# Side-chain replacements in a minibinder against restriction endonuclease subunit S

The starting design is a helical minibinder of 64 residues that rests its first and third helices against restriction endonuclease subunit S from Bacteroidota, or possibly one domain of that protein. All structures and binding effects described here are computed predictions, not experimental findings.

Target sequence: MAFVCSHNTPYEKLPEGWAWCRLGDITKTIATKPYQILQSEIEKNGDFPVISQSANYIEGFSSDETKVLKVEDFIIVFGDHTRVVKYIDFDFIVGADGVKVILPNNNLSKYLYYLILNASYKIENRGYSRHFQFLQKEFFPLPPLAEQYRIVQKIETYFSFLNTIESNL

Starting design: MELSEANKEIVRDIIRNRFRRLFREFGFPEEALDVVMEEEDDEELFELFQELLEELRRARRRRR

Predicted structure:
Amino acid sequence: MAFVCSHNTPYEKLPEGWAWCRLGDITKTIATKPYQILQSEIEKNGDFPVISQSANYIEGFSSDETKVLKVEDFIIVFGDHTRVVKYIDFDFIVGADGVKVILPNNNLSKYLYYLILNASYKIENRGYSRHFQFLQKEFFPLPPLAEQYRIVQKIETYFSFLNTIESNL
Amino acid sequence: MELSEANKEIVRDIIRNRFRRLFREFGFPEEALDVVMEEEDDEELFELFQELLEELRRARRRRR
Repeated sequence: MAFVCSHNTPYEKLPEGWAWCRLGDITKTIATKPYQILQSEIEKNGDFPVISQSANYIEGFSSDETKVLKVEDFIIVFGDHTRVVKYIDFDFIVGADGVKVILPNNNLSKYLYYLILNASYKIENRGYSRHFQFLQKEFFPLPPLAEQYRIVQKIETYFSFLNTIESNL
Repeated sequence: MELSEANKEIVRDIIRNRFRRLFREFGFPEEALDVVMEEEDDEELFELFQELLEELRRARRRRR
């Protein structure tokens, strides 16, 4: 299936200095197999957190130093079967199949996390199938870095309130 | 610092979709949410979100 590269967004025209970007223009995907352990190897305690594609932010722990994926700034985890999106700024071990590790290029901020998160809400749930390809075909509005910080600040103000209310539901 | 109109539209799209997901989790009809989302003023929309979420929270506590 060939997707037209542009979807309807709130902004058909972008301001000067902005660009339409696909995910592959601004990130790369890290091969996960070197960092992956089996579900049976995940423990309650250990030196390193294990990240899976489940809704649990951290699935558990492992002390297998040889499986640790080092994180310099941040990465994004996308659950290929779950469409779960996680912002990760610590070293971790990959705990399950279906974990896509997205490494941002330079000069990207946490704005990237919110773009991917928003796109994940728009991807139609197809059950236990592969969803990453639909994320890869999405176009994103990319502002200059200073504008990215302003957007993130405002989003996080709103999300802080919503997260607090949601946690008490 | 005030956001440009382009920045406001991005923020609005993201918070709107987050709120839609929360409402779907609780099983509210999309039609009711669409009516609420017609509010154009961002600050009034945010206040409405907070009020509706608080009503959901109160309703869940009464069912304990």

Helix 1 of the binder supplies most of the interface. Near its beginning, A6 and I10 lie against target W18. In the middle, V11, I14 and I15 cover a hydrophobic stretch that includes target I151, I155, Y158 and F159, while R18 reaches target N163 and E166. Helix 3 runs alongside, placing F46, L53 and R57 on the target surface from Y158 to L169.

Step 1. A6T+L22N changes two helix 1 residues: A6, which touches target P15 and W18, and L22, which touches target E166. The predicted outcome is a complex of about the same stability, so the starting design stays. T6 keeps the alanine's contacts, and N22 forms a hydrogen bond to target E166. Both sites appear to accept a more polar side chain without profiting from it.

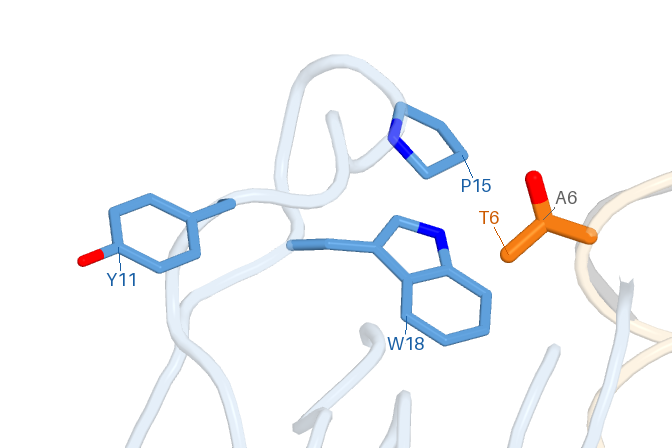
A6T beside target Y11, P15 and W18, with the old side chain in gray, the new one in orange and target residues in blue. These views use one predicted model apiece and draw its polar contacts as dashes; the discussion ignores those that don't recur across predictions.

Step 2. E9K reverses the charge of a helix 1 residue that lies against target Y11 and shares a backbone hydrogen bond with it. The replacement leaves the design a stronger predicted binder and is carried forward. K9 forms a salt bridge with target E12, and binder I14, F49 and L53 gain contacts with target Y114, Y158 and F161, respectively. A positive charge probably suits this acidic spot on the target loop better than a negative one.

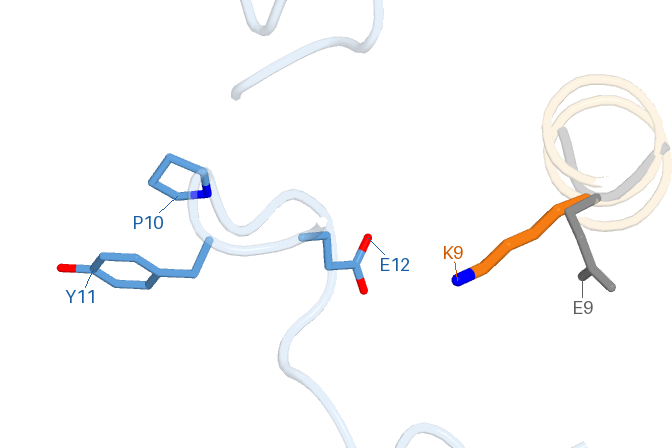
E9K beside target P10, Y11 and E12.

Step 3. K9E+I10T restores glutamate in place of the lysine paired with target E12 and alters I10, which touches target W18, P141 and I151. The pair is predicted to be unfavorable for binding and is dropped. E9 has no lasting contact, and T10 retains only target I151. Both the lost salt bridge and a small polar group in a hydrophobic site could contribute.

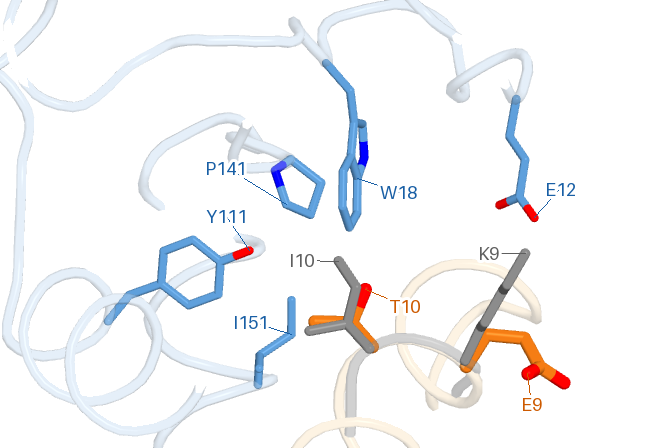
K9E+I10T with target E12, W18, Y111, P141 and I151.

Step 4. R16I+N17L makes two helix 1 positions hydrophobic. R16 has no steady partner, whereas N17 hydrogen-bonds to target N118 and touches target Y121. The computed outcome is a less stable complex than that of the best design so far. I16 makes no lasting contact, and L17 lies against target Y121 and K122 without the hydrogen bond. Binder D13 also loses its bond to target N118, so the cost may come from leaving that amide without its partners.

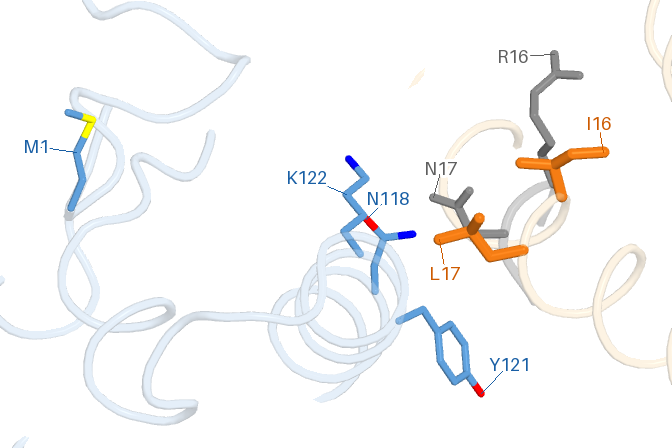
R16I+N17L with target M1, N118, Y121 and K122.

Step 5. R21H+R61K replaces a helix 1 arginine resting on target Y121 and a helix 3 arginine with no regular target contact. The variant is expected to be about an equally good binder and is not kept. H21 still meets target Y121, and K61 remains free, suggesting that neither site depends on arginine.

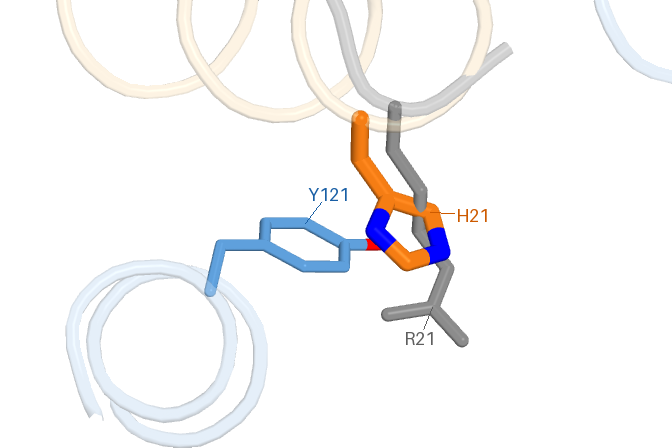
R21H beside target Y121.

Step 6. R21A+F46H shortens the same neighbor of target Y121 and changes F46, which lies on target T157, Y158 and F161 from helix 3. The pair is roughly neutral for predicted binding and is set aside. The pose shifts, with A21 still touching target Y121 and H46 keeping only target F161. Binder F23 gains target I165 and L169, which may offset contacts lost by binder I14, F19 and L53.

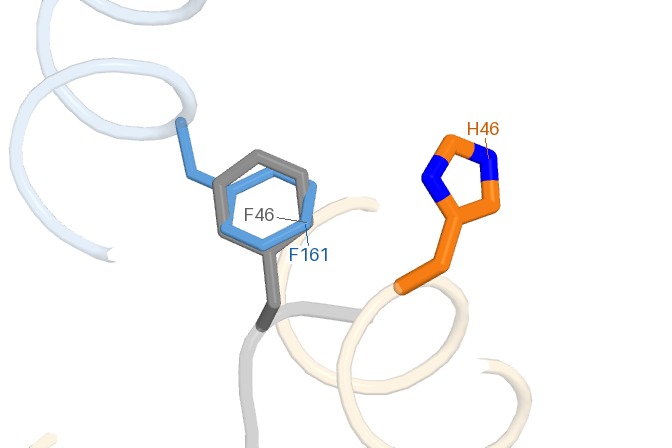
F46H beside target F161, with the old binder laid onto the new pose.

Step 7. D13Q removes a helix 1 carboxylate that forms a hydrogen bond with target N118 and a salt bridge with target K122. The modelled outcome is a complex of essentially unchanged stability, and D13 stays. Q13 only grazes target N118. The aspartate's polar contacts therefore seem to add little, perhaps because water competes well for them.

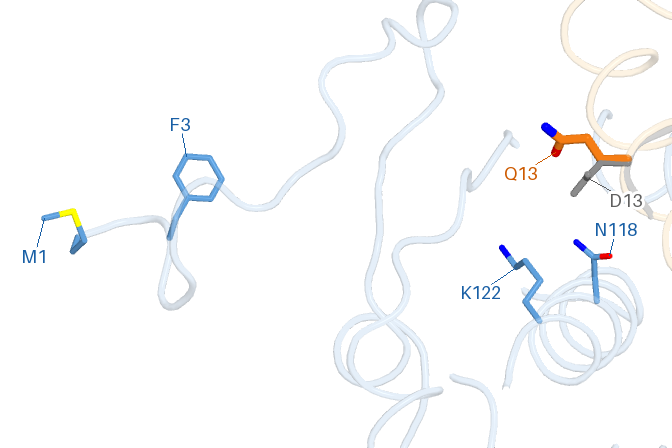
D13Q with target M1, F3, N118 and K122.

Step 8. I10V+E25K trims the isoleucine against target W18, P141 and I151, and reverses the charge of E25, which sits near the similarly negative target E166. The pair yields a stronger predicted binder and becomes the best design so far. V10 touches target W18, Y111 and I151, remaining hydrophobic where the threonine of step 3 is polar. K25 forms a salt bridge with target E166. Turning repulsion into attraction is a plausible source of the gain, although neither replacement is tested alone.

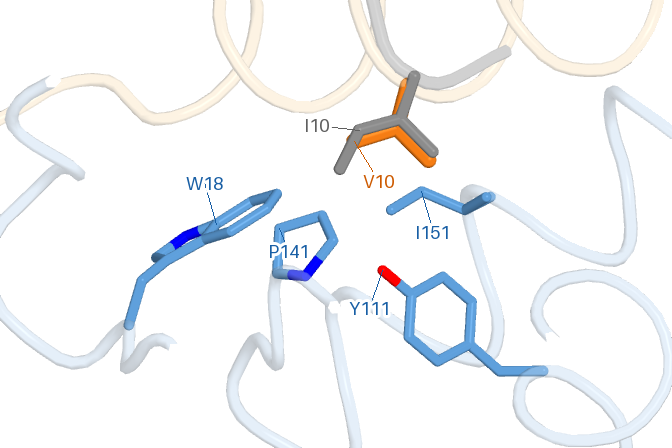
I10V with target W18, Y111, P141 and I151.

Step 9. F26A+F49Y removes a helix 1 ring that touches target L169 and adds a hydroxyl to a helix 3 ring that touches target Y158. The combination is computed to be unfavorable for binding and is discarded. A26 no longer holds a target contact, Y49 meets target L162 and I165 instead, and binder L53 loses target F161. Reduced hydrophobic cover, rearrangement along helix 3, or both may be responsible.

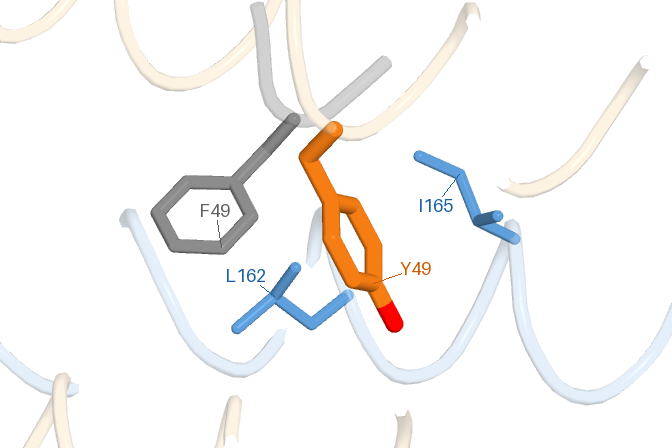
F49Y beside target L162 and I165, with the old binder laid onto the new pose.

Step 10. I15L+F26W reshapes the helix 1 residues that contact target Y158 and L169, respectively. The predicted outcome is a destabilized complex, and the pair is not kept. Both new side chains retain those partners, but binder F49 loses target Y158 and binder L53 loses target F161. Side-chain shape on helix 1 may thus affect how helix 3 seats, even when hydrophobic character is preserved.

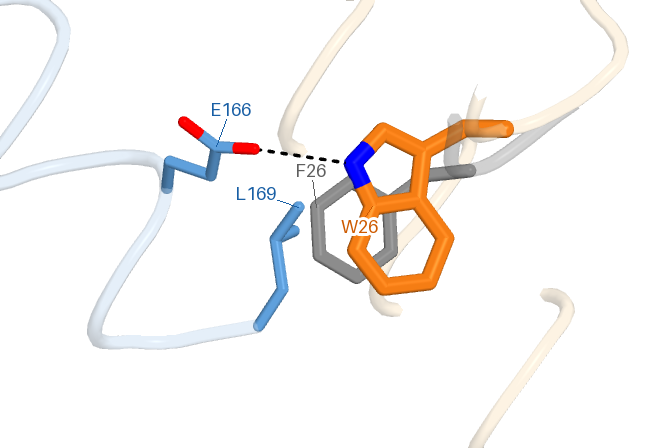
F26W beside target E166 and L169.

Step 11. F46K puts a flexible, charged side chain in place of the ring that now touches target T157 and Y158. It leaves the design about an equally good binder in the prediction, so F46 stays. K46 lies along target Y158 and F161, presumably through its aliphatic portion. Binder D42 gains a salt bridge to target K154 and a hydrogen bond to target Y158, possibly balancing contacts lost by binder F49, L53 and R60.

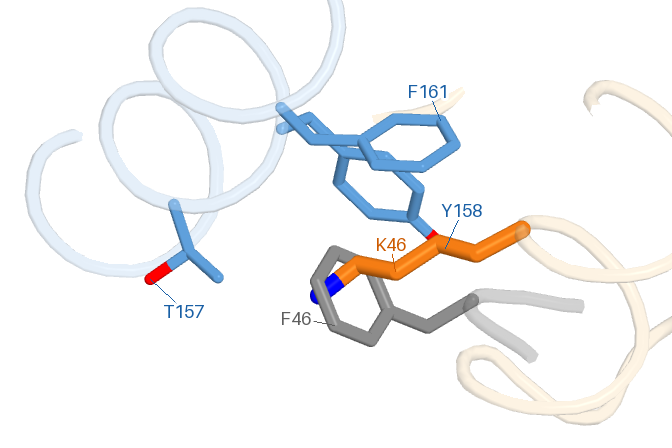
F46K with target T157, Y158 and F161.

Step 12. M1K changes the binder's first residue, which has no persistent contact with the target. The replacement is neutral for predicted binding and is not adopted. K1 finds no partner either, as might be expected of a loose chain end.

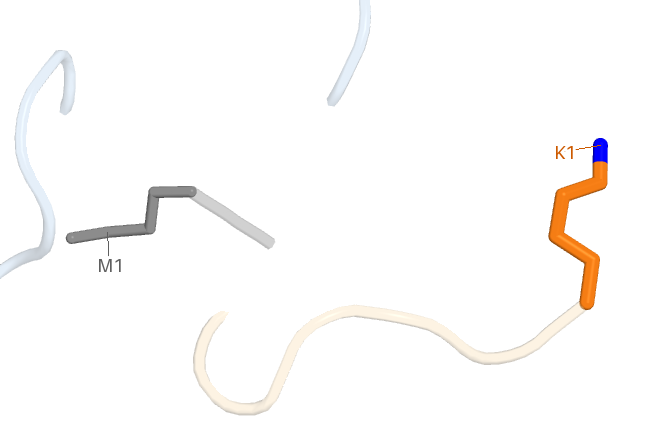
M1K with the old binder laid onto the new pose and no target residue near enough to draw.

Step 13. I14K+Q50L changes I14, set among target Y114, N118, I155 and F159, and Q50, which touches target F161 from helix 3. The computed outcome is a greatly destabilized complex, and the pair is dropped. The variant cannot be placed reliably on the target, so its contacts are unknown. Burying a charge in the largely hydrophobic site of I14 is the likeliest cause, though a contribution from Q50L cannot be excluded.

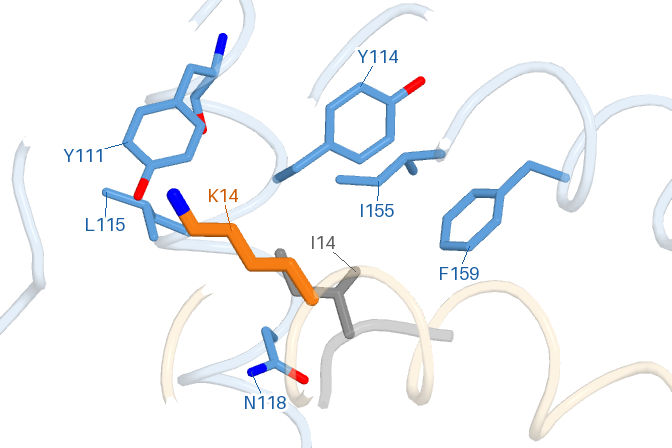
I14K with target Y111, Y114, L115, N118, I155 and F159, the variant laid onto the earlier design's pose.

Step 14. R18K+F28M alters R18, which lies against target Y121, F159 and L162, hydrogen-bonds to target N163 and pairs with target E166, along with the loop residue F28, which touches target L169. The variant is a far weaker predicted binder and is discarded. K18 keeps all the arginine's partners, while M28 loses its hold on the target and binder F49 moves from target Y158 to L162. These contacts do not readily explain so large a loss. Arginine's broad guanidinium group or the F28 ring may matter, but the step does not separate them.

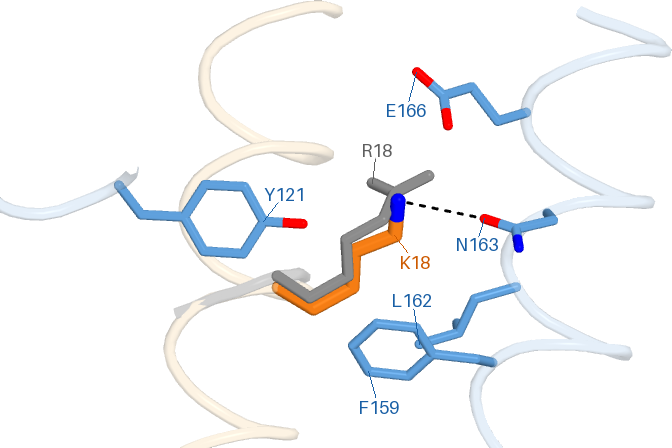
R18K with target Y121, F159, L162, N163 and E166.

Step 15. R57T shortens a helix 3 residue that leans on target L169. It is about neutral for modelled binding, and R57 stays. T57 scarcely reaches target L169, and contacts elsewhere are both gained and lost. A long side chain seems dispensable here.

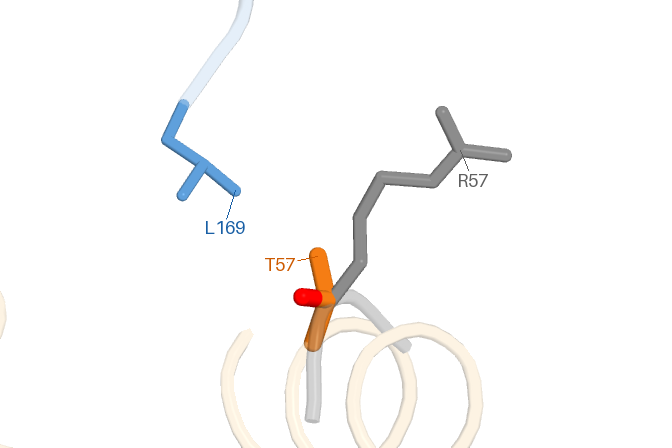
R57T beside target L169, with the old binder laid onto the new pose.

Step 16. M1H+N17W replaces the binder's free first residue and the asparagine hydrogen-bonded to target N118. The predicted outcome is a less stable complex, so the best design so far stands. H1 only brushes target R150. W17 lies on target Y121 and K122 without the hydrogen bond, and binder K25 loses its salt bridge to target E166. As in step 4, binder R18 also loses target Y121. Both steps suggest a preference for a small polar residue at binder position 17, though each includes a second replacement.

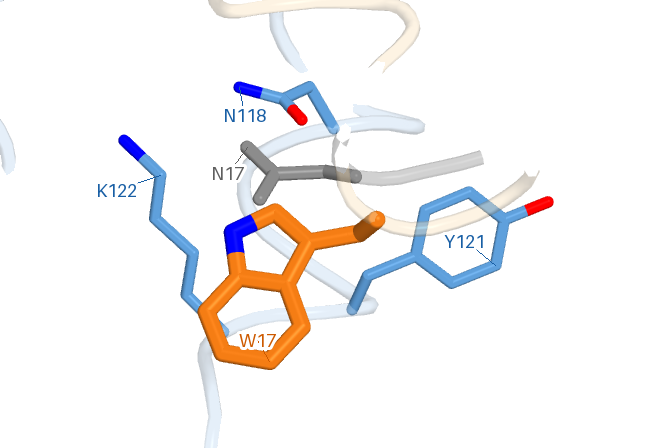
N17W with target N118, Y121 and K122.

Step 17. L3R+R60W changes L3, which now touches target P15 and W18 from the start of helix 1, and R60, which touches target L169 from helix 3. The pair leaves the design a stronger predicted binder and is carried forward. R3 forms a salt bridge with target E147 despite the nearby positive charge of target R150. W60 rests on target L169, and binder M1 gains a contact with target E12. The new charge pair, the larger nonpolar surface, or both could account for the gain.

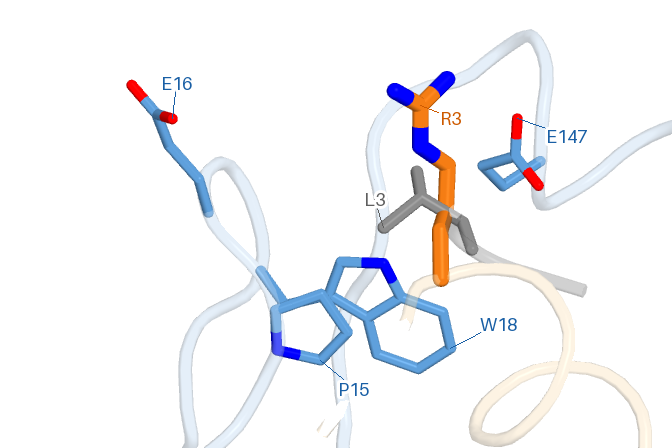
L3R with target P15, E16, W18 and E147.

Step 18. W60F reduces the size of the ring lying on target L169. It is predicted to be about neutral for binding, and W60 stays. F60 keeps the same contact, so the site seems to accept either aromatic side chain.

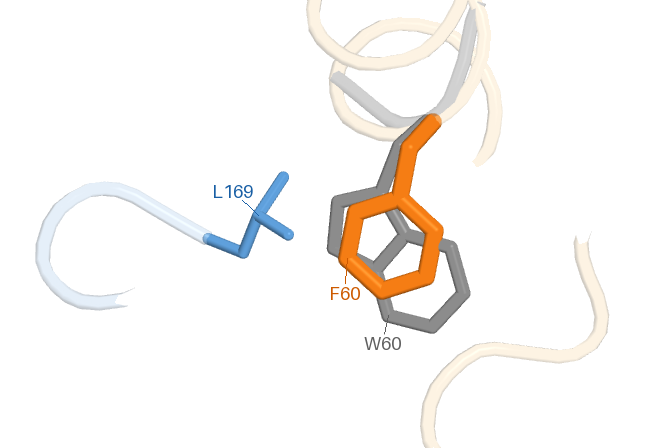
W60F beside target L169.

The best design overall comes from step 17 and carries L3R+E9K+I10V+E25K+R60W. It is predicted to bind far better than the starting design, and its interface is modelled with confidence.

Final design: MERSEANKKVVRDIIRNRFRRLFRKFGFPEEALDVVMEEEDDEELFELFQELLEELRRAWRRRR

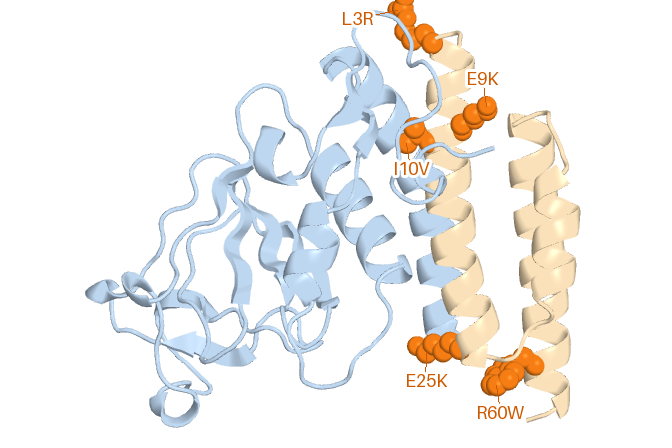
The final complex, with the target in pale blue, the binder in pale orange and the side chains that differ from the start as orange spheres.

Against this target, the predictions favor a hydrophobic helix 1 face flanked by complementary charges. Binder V10, V11, I14 and I15 cover target W18, I151, I155, Y158 and F159, with N17 bonded to target N118 and R18 reaching target N163 and E166. Positive side chains at binder positions 3, 9 and 25 meet target E147, E12 and E166, respectively, although only the benefit of K9 is shown in isolation. Aromatic residues at binder positions 26, 28 and 60 gather around target L169, while F49 and L53 seat helix 3 on target Y158, F161 and I165. Binder positions 1, 6, 13, 21, 22, 46, 57 and 61 each tolerate at least one replacement.

The changes to avoid are inferred from paired replacements. The predictions most strongly disfavor the variants with a charge at binder position 14 or with R18 and F28 replaced together. They also weigh against a polar residue at position 10, a bulky hydrophobic one at 17, and reshaping of I15, F26 or F49.